Designing a nanobody against a bacterial DUF3303 domain-containing protein

The most distinctive residue of this site is a tryptophan, in a target loop that runs from a helix to a strand. Nothing here has been tested at the bench: the structures and all changes in binding are a model's predictions.

Target sequence: MKYVVTWRERPTGSAAEYEAAQKRVLDVFSDWQMPESLTFHQFVVRLGEFGGYAVIDTDEPADLQYLTTVFAAFTFTVEPVMDVVDAVAAEMRGIQYRDAR

Starting nanobody (VHH): QVQLQESGGGLEQPGGSLRLSCATSGVDFDNNKLGWYRQAPGKQRELVATFILRGIIKYADFVEGRFTISRDNAKNTVYLQMNGLRPEDTAVYYCHAFGAGLGTGEIRSYWGQGTQVTVSS

Structure prediction before any mutation:
């Protein structure tokens, strides 16, 4: 199943705290063992900030909970999504049911 | 298709040396996180050394300057030179890549089958 994962830095009070958070995150990432269930279709950062977007496919959504826990310096939103072609197919089934009534 | 093939493991005495090799294919070699993990019996797999991005290298603290990671871009091969071997270095050593496979846009974790390193007491 496909998810849009958005992450954003937790608010901090100073440039020194921001830099410390960046260093800690990069250190965690350097030895983190990404679960094999996760495939990233997109993995990008927002320019000028310590946050970004990922489009992740997985059949093990618990591994997303694990990922968001490992990278505790961020806040996350995780939104289930589907490819537009599949969404349209599902919509057409609903339309056909209504039209047949 | 991504393939990672480790070699160079074996039996060694304390204080000895081994050089591990990981031949890669199907990997965007220059743009992956690429390196070595190990797993001893009954323990979790742990980082040994890795290239993160664009030549940035991270070593685990227990390496203590004894191991050196290197790469040969012409051969798409990453190496781990292991010196000053200790009995606690006994483990299966795995090549690991994180990044895109060639011909896809998909970013994934890839693992080799592992090579056994045994240091006698």
């Amino acid at each position: 199943m496909k998810y849009v994962v958005t992450w954003r830095e937790r608010p901090t009070g100073s440039a020194a705290e921001y830099e410390a958070a960046q260093k800690r995150v990069l250190d965690v990432f350097s030895d983190w063992q990404m679960p094999e269930s996760l495939t990233f279709h997109q993995f990008v950062v927002r320019l000028g900030e310590f946050g970004g977007y990922a489009v992740i496919d997985t059949d093990e959504p618990a591994d997303l909970q694990y990922l968001t826990t490992v990278f505790a310096a961020f806040t996350f939103t995780v939104e289930p999504v589907m490819d537009v072609v599949d969404a349209v197919a599902a919509e057409m089934r609903g339309i056909q049911y209504r039209d047949a009534r | 298709q991504v393939q990672l093939q480790e070699s160079g493991g074996g039996l060694e005495q304390p204080g000895g040396s081994l050089r591990l090799s990981c031949a890669t294919s199907g990997v965007d070699f220059d743009n992956n996180k690429l390196g070595w993990y190990r797993q001893a019996p009954g323990k979790q797999r742990e980082l040994v050394a890795t290239f993160i991005l664009r030549g940035i290298i991270k070593y685990a603290d227990f390496v203590e300057g004894r191991f050196t990671i290197s790469r040969d871009n012409a051969k798409n091969t990453v190496y781990l030179q292991m010196n000053g071997l200790r009995p606690e270095d006994t483990a299966v050593y795995y090549c690991h890549a994180f990044g895109a496979g060639l011909g896809t846009g998909e970013i994934r974790s890839y693992w080799g089958q592992g090579t056994q390193v045994t240091v006698s007491s």

Numbering is sequential along each chain, not by an antibody scheme. Mutations are always in the binder, and each round is built on and compared with the incumbent, the best design so far.

Round 1. Arg108→Tyr changes CDR3 of the starting design, which has no reliable placement and hence no contacts to assign. Against the incumbent, it likely loses on binding. The variant is no easier to place, so contacts cannot explain the loss.

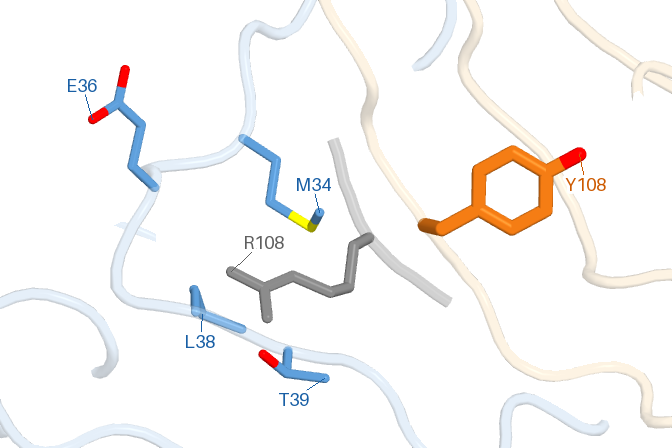
Arg108→Tyr with target Met34, Glu36, Leu38 and Thr39, showing the old side chain in gray, the new in orange and target residues in blue. Throughout, dashed lines are the polar contacts of just the one model drawn; the description keeps to bonds found in a majority of the models.

Round 2. Ser109→Thr alters the next CDR3 residue, whose contacts are also unknown. Predicted binding strength grows, making this the incumbent. A pose emerges with Thr109 against target Met34 and Glu36. The extra methyl may add packing or favor an extended backbone.

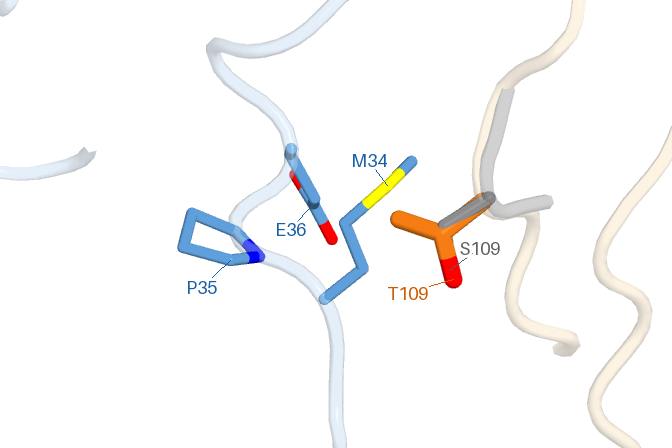
Ser109→Thr with target Met34, Pro35 and Glu36.

Round 3. Consider Thr50→Val + Ile52→Thr in CDR2, where Thr50 grazes target Ser30 and Ile52 rests on Phe29 and Ser30. Predicted affinity is sharply lowered, and the pose becomes uncertain. A smaller, more polar residue at 52 may cover Phe29 poorly, but the two mutations cannot be separated.

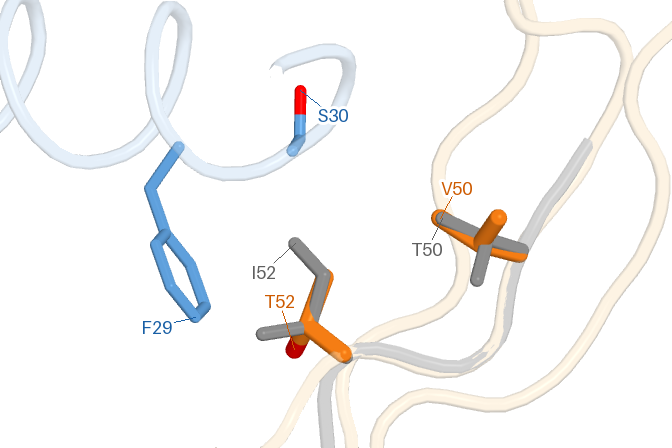
Thr50→Val + Ile52→Thr, overlaid on the earlier design's pose, with target Phe29 and Ser30.

Round 4. Thr109→Arg replaces the residue lying against target Met34 and Glu36. The computed outcome is strongly negative for binding. No dependable pose remains, perhaps because arginine is too long for this spot.

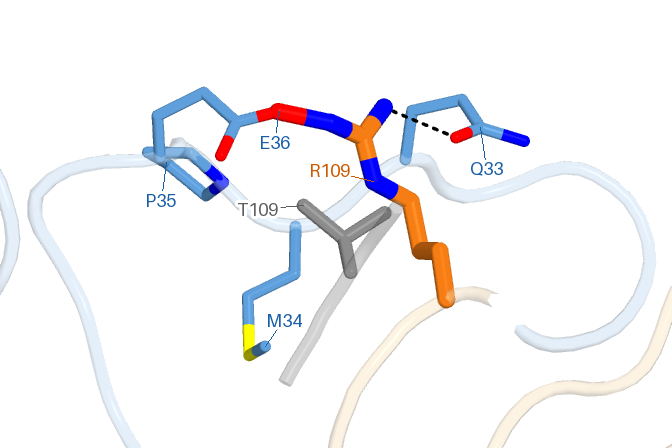
Thr109→Arg with target Gln33, Met34, Pro35 and Glu36.

Round 5. Ile52→Leu + Ile107→Leu swaps two side chains for their isomers. Ile52 contacts target Phe29 and Ser30, while Ile107 in CDR3 touches Phe40 and Phe43 and makes a backbone-to-backbone hydrogen bond with Phe40. Modelled binding roughly holds, and the incumbent stays. Leu107 preserves those contacts, but Leu52 keeps only Ser30. Binder Lys33 leaves Phe29, and Thr109 trades packing on Met34 for a hydrogen bond to its backbone, so small changes may cancel.

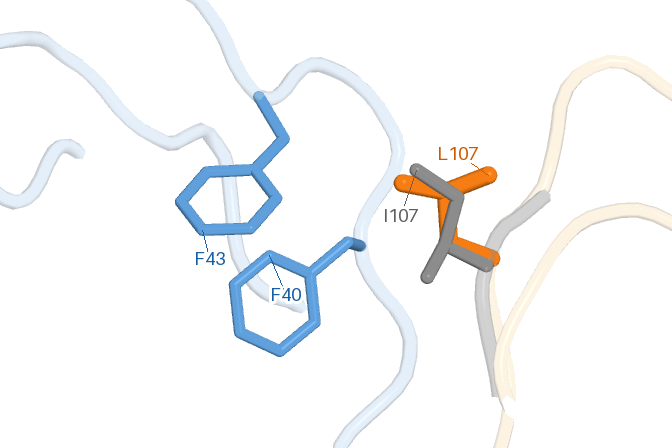
Ile107→Leu with target Phe40 and Phe43.

Round 6. Leu53→Phe changes a CDR2 residue with no consistent target contact. The predicted result is a large gain in binding, and this becomes the incumbent. Phe53 reaches Leu26 and Phe29 on the target helix, probably covering hydrophobic surface that leucine misses. Binder Lys33 now hydrogen-bonds to the Trp32 backbone, Asn32 meets Phe43 and Thr50 settles on Ser30, although Lys33, Ile107 and Thr109 each give up a packing contact.

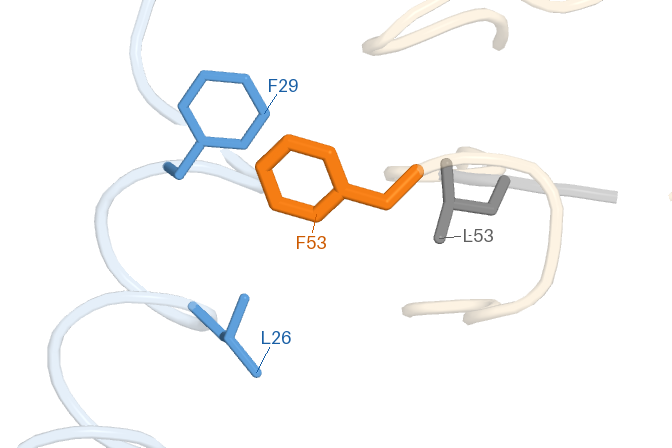
Leu53→Phe with target Leu26 and Phe29.

Round 7. Next is Ile52→Leu + Arg108→Tyr. Ile52 now touches target Leu26, Phe29 and Ser30, while Arg108 lies on Thr39 and hydrogen-bonds to it and to the Glu36 backbone. The pair likely loses heavily on binding, and the pose is lost. Tyrosine may be unable to reproduce arginine's hydrogen bonds, which fits round 1, though Leu52 could contribute.

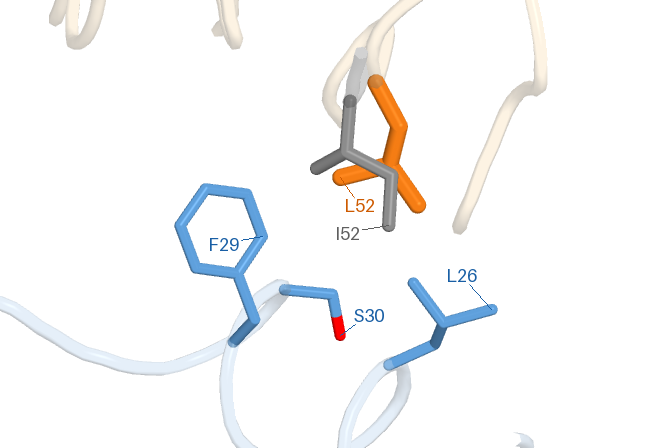
Ile52→Leu with target Leu26, Phe29 and Ser30.

Round 8. Asn32→Asp puts a charge on the CDR1 residue touching target Phe43. Predicted binding strength shrinks greatly. Asp32 makes no lasting contact, binder Lys33 loses its bond to Trp32, Thr50 leaves Ser30 and Phe98 leaves Phe40, though Ile107 and Thr109 regain some packing. A carboxylate is costly to strip of water and probably suits this aromatic patch badly.

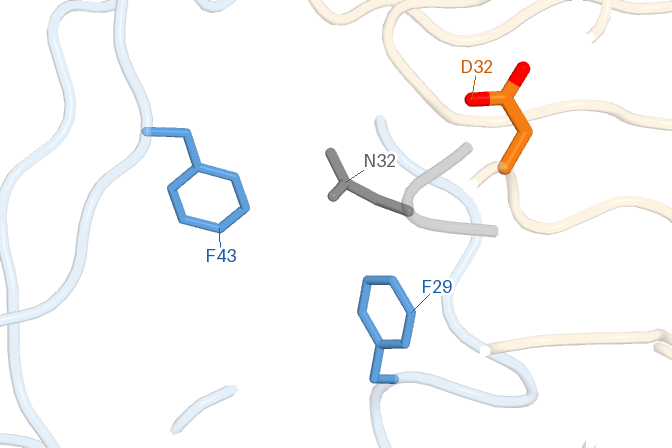
Asn32→Asp with target Phe29 and Phe43.

Round 9. Consider Ile52→Leu + Lys58→Leu, both in CDR2. Ile52 sits on the target helix, and Lys58 touches Ser30 and forms a salt bridge with Asp27. Computed affinity is much lower, with no trustworthy pose. Leucine cannot make that salt bridge, a plausible cause, but Lys58→Leu is not tested alone.

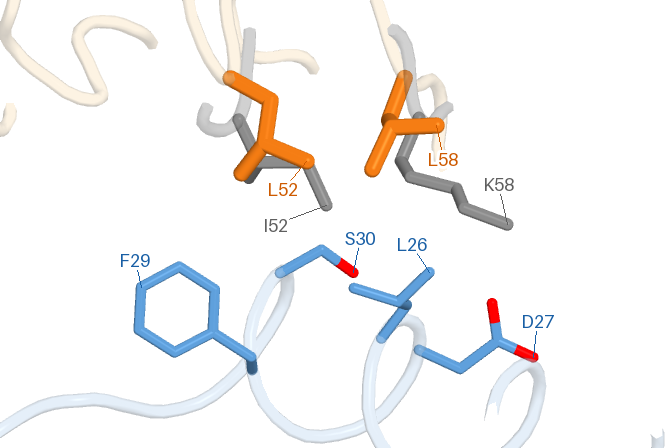
Ile52→Leu + Lys58→Leu with target Leu26, Asp27, Phe29 and Ser30.

Round 10. Glu106→Tyr changes the CDR3 residue lying across target Thr39 and His41. The computed outcome is about flat for binding, so the incumbent stands. Tyr106 touches the same pair, and Ile107 regains Phe43. Glutamate's charge appears dispensable here.

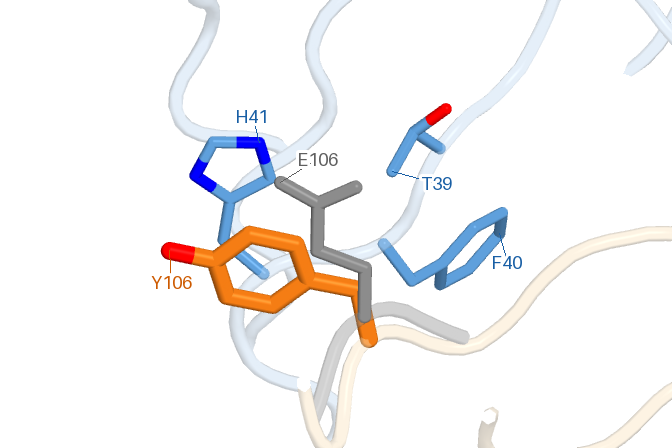
Glu106→Tyr with target Thr39, Phe40 and His41.

Round 11. In Asn32→Tyr + Ile107→Leu, the outgoing asparagine touches target Phe43, and the isoleucine packs against Phe40 and bonds to its backbone. Predicted binding improves, and both mutations carry forward. Tyr32 rests on Phe43, while Leu107 keeps the backbone bond and contacts both phenylalanines. Fuller coverage of these rings is the likely reason, though neither mutation can be credited alone.

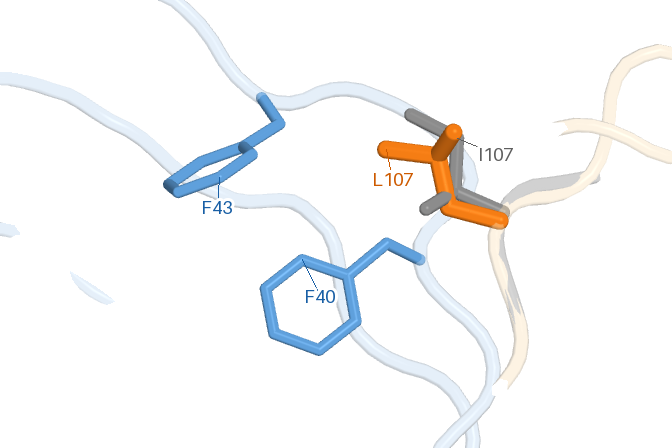
Ile107→Leu with target Phe40 and Phe43.

Round 12. Thr109→Arg returns, with Thr109 now only brushing target Met34, Pro35 and Glu36. The model's binding call is a large loss. Arg109 packs against Met34 and Glu36, bonds to the Met34 backbone and forms a salt bridge with Glu36. However, framework Tyr37 loses hydrogen bonds to the Asp31 and Trp32 backbones, and Arg45 stops packing on Gln33. Accommodating arginine seems to disturb more than it adds, consistent with round 4.

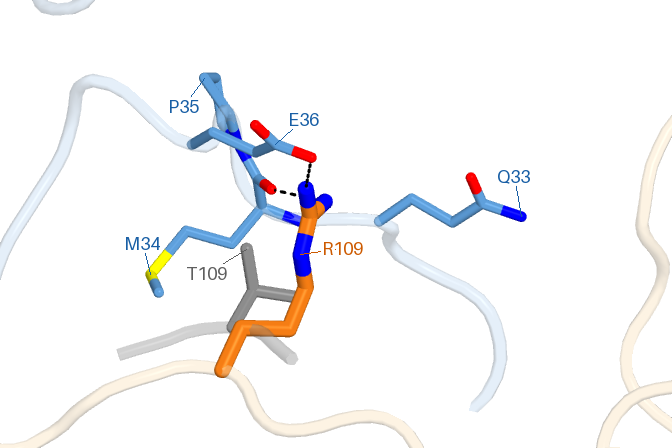
Thr109→Arg with target Gln33, Met34, Pro35 and Glu36.

Round 13. Glu106→Asp shortens the side chain on target Thr39 and His41 by one carbon. It likely loses on binding by a wide margin. The variant cannot be placed reliably, so no particular contact explains the drop.

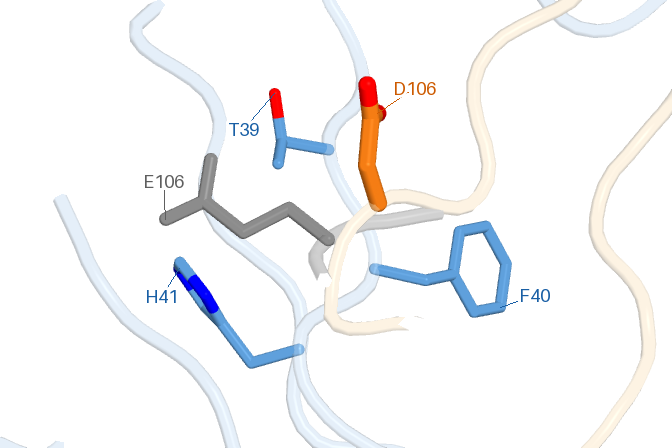
Glu106→Asp with target Thr39, Phe40 and His41.

Round 14. Glu106→Asn puts an amide at the same spot beside target Thr39 and His41. Predicted binding strength persists at about the same level, and the incumbent remains. Asn106 touches Thr39 and hydrogen-bonds to His41, and binder Trp111 picks up Glu36. Since short asparagine and charged glutamate are both tolerated, aspartate's problem may be a charge held close to the backbone.

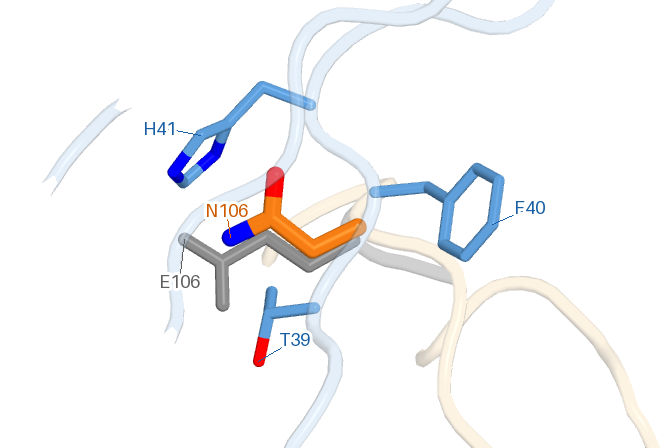
Glu106→Asn with target Thr39, Phe40 and His41.

Round 15. Consider Phe53→Ser, which removes the ring resting on target Leu26 and Phe29. Modelled affinity is lowered. Ser53 has no stable contact, and although binder Lys33 gains Phe29 and Trp111 gains Glu36, these apparently cannot replace the hydrophobic packing.

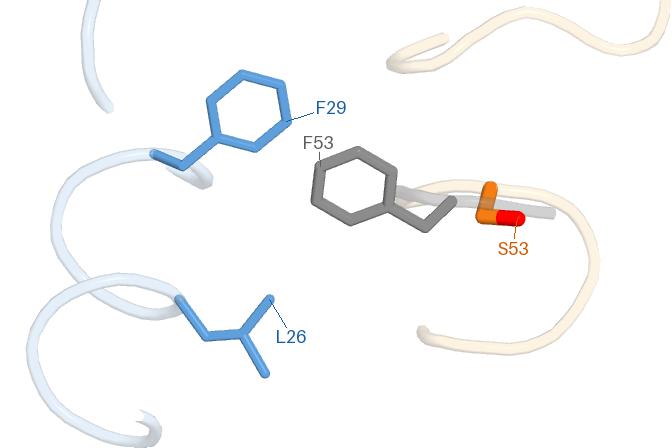
Phe53→Ser with target Leu26 and Phe29.

Round 16. Phe53→His substitutes a smaller, polar ring for the one on target Leu26 and Phe29. The computed outcome is strongly negative for binding. His53 fails to engage, and Lys33 and Trp111 shift as in round 15. The patch seems to need a large nonpolar ring, though the contacts do not explain why histidine fares worse than serine.

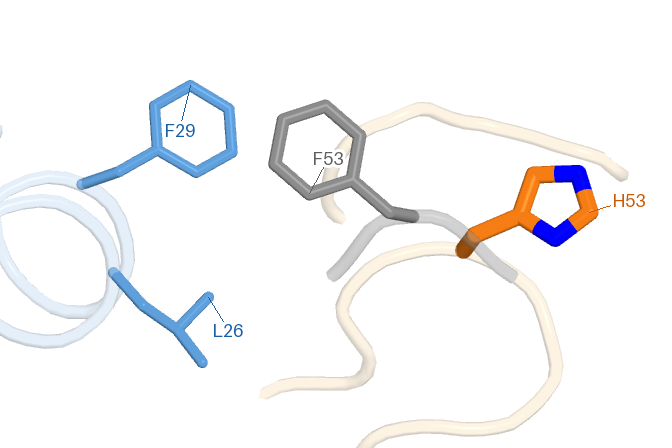
Phe53→His with target Leu26 and Phe29.

The best design overall comes from round 11 and carries Asn32→Tyr + Leu53→Phe + Ile107→Leu + Ser109→Thr. It is predicted to bind far better than the start, with moderate confidence in the modelled interface.

Final sequence: QVQLQESGGGLEQPGGSLRLSCATSGVDFDNYKLGWYRQAPGKQRELVATFIFRGIIKYADFVEGRFTISRDNAKNTVYLQMNGLRPEDTAVYYCHAFGAGLGTGELRTYWGQGTQVTVSS

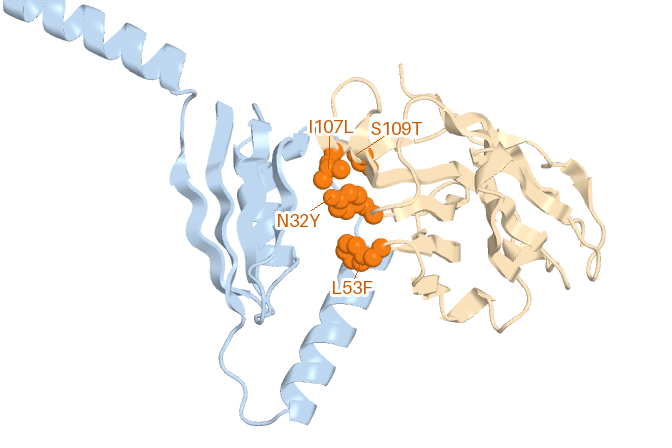
The final complex, with the target pale blue, the binder pale orange and side chains that differ from the start as orange spheres.

The predictions favor a binder that covers two hydrophobic patches. On the target helix, Leu26 and Phe29 take phenylalanine at binder position 53, with Ile52 alongside. On the strand, Phe43 takes Tyr32, and both it and Phe40 meet Leu107 and Phe98.

Polar contacts complete the modelled interface. Binder Lys33 and Tyr37 hydrogen-bond to the target backbone from Phe29 to Trp32, Arg45 engages Gln33, Lys58 pairs with Asp27, Arg108 bonds to Glu36 and Thr39, and the backbone at 107 bonds to Phe40. Position 109 does best with compact threonine, while 106 accepts glutamate, tyrosine or asparagine.

The predictions argue against aspartate at 32 or 106, serine or histidine at 53, tyrosine at 108, and arginine at 109, even when it gains a salt bridge. Keeping Thr50, Ile52 and Lys58 also looks prudent, though that evidence comes only from paired mutations.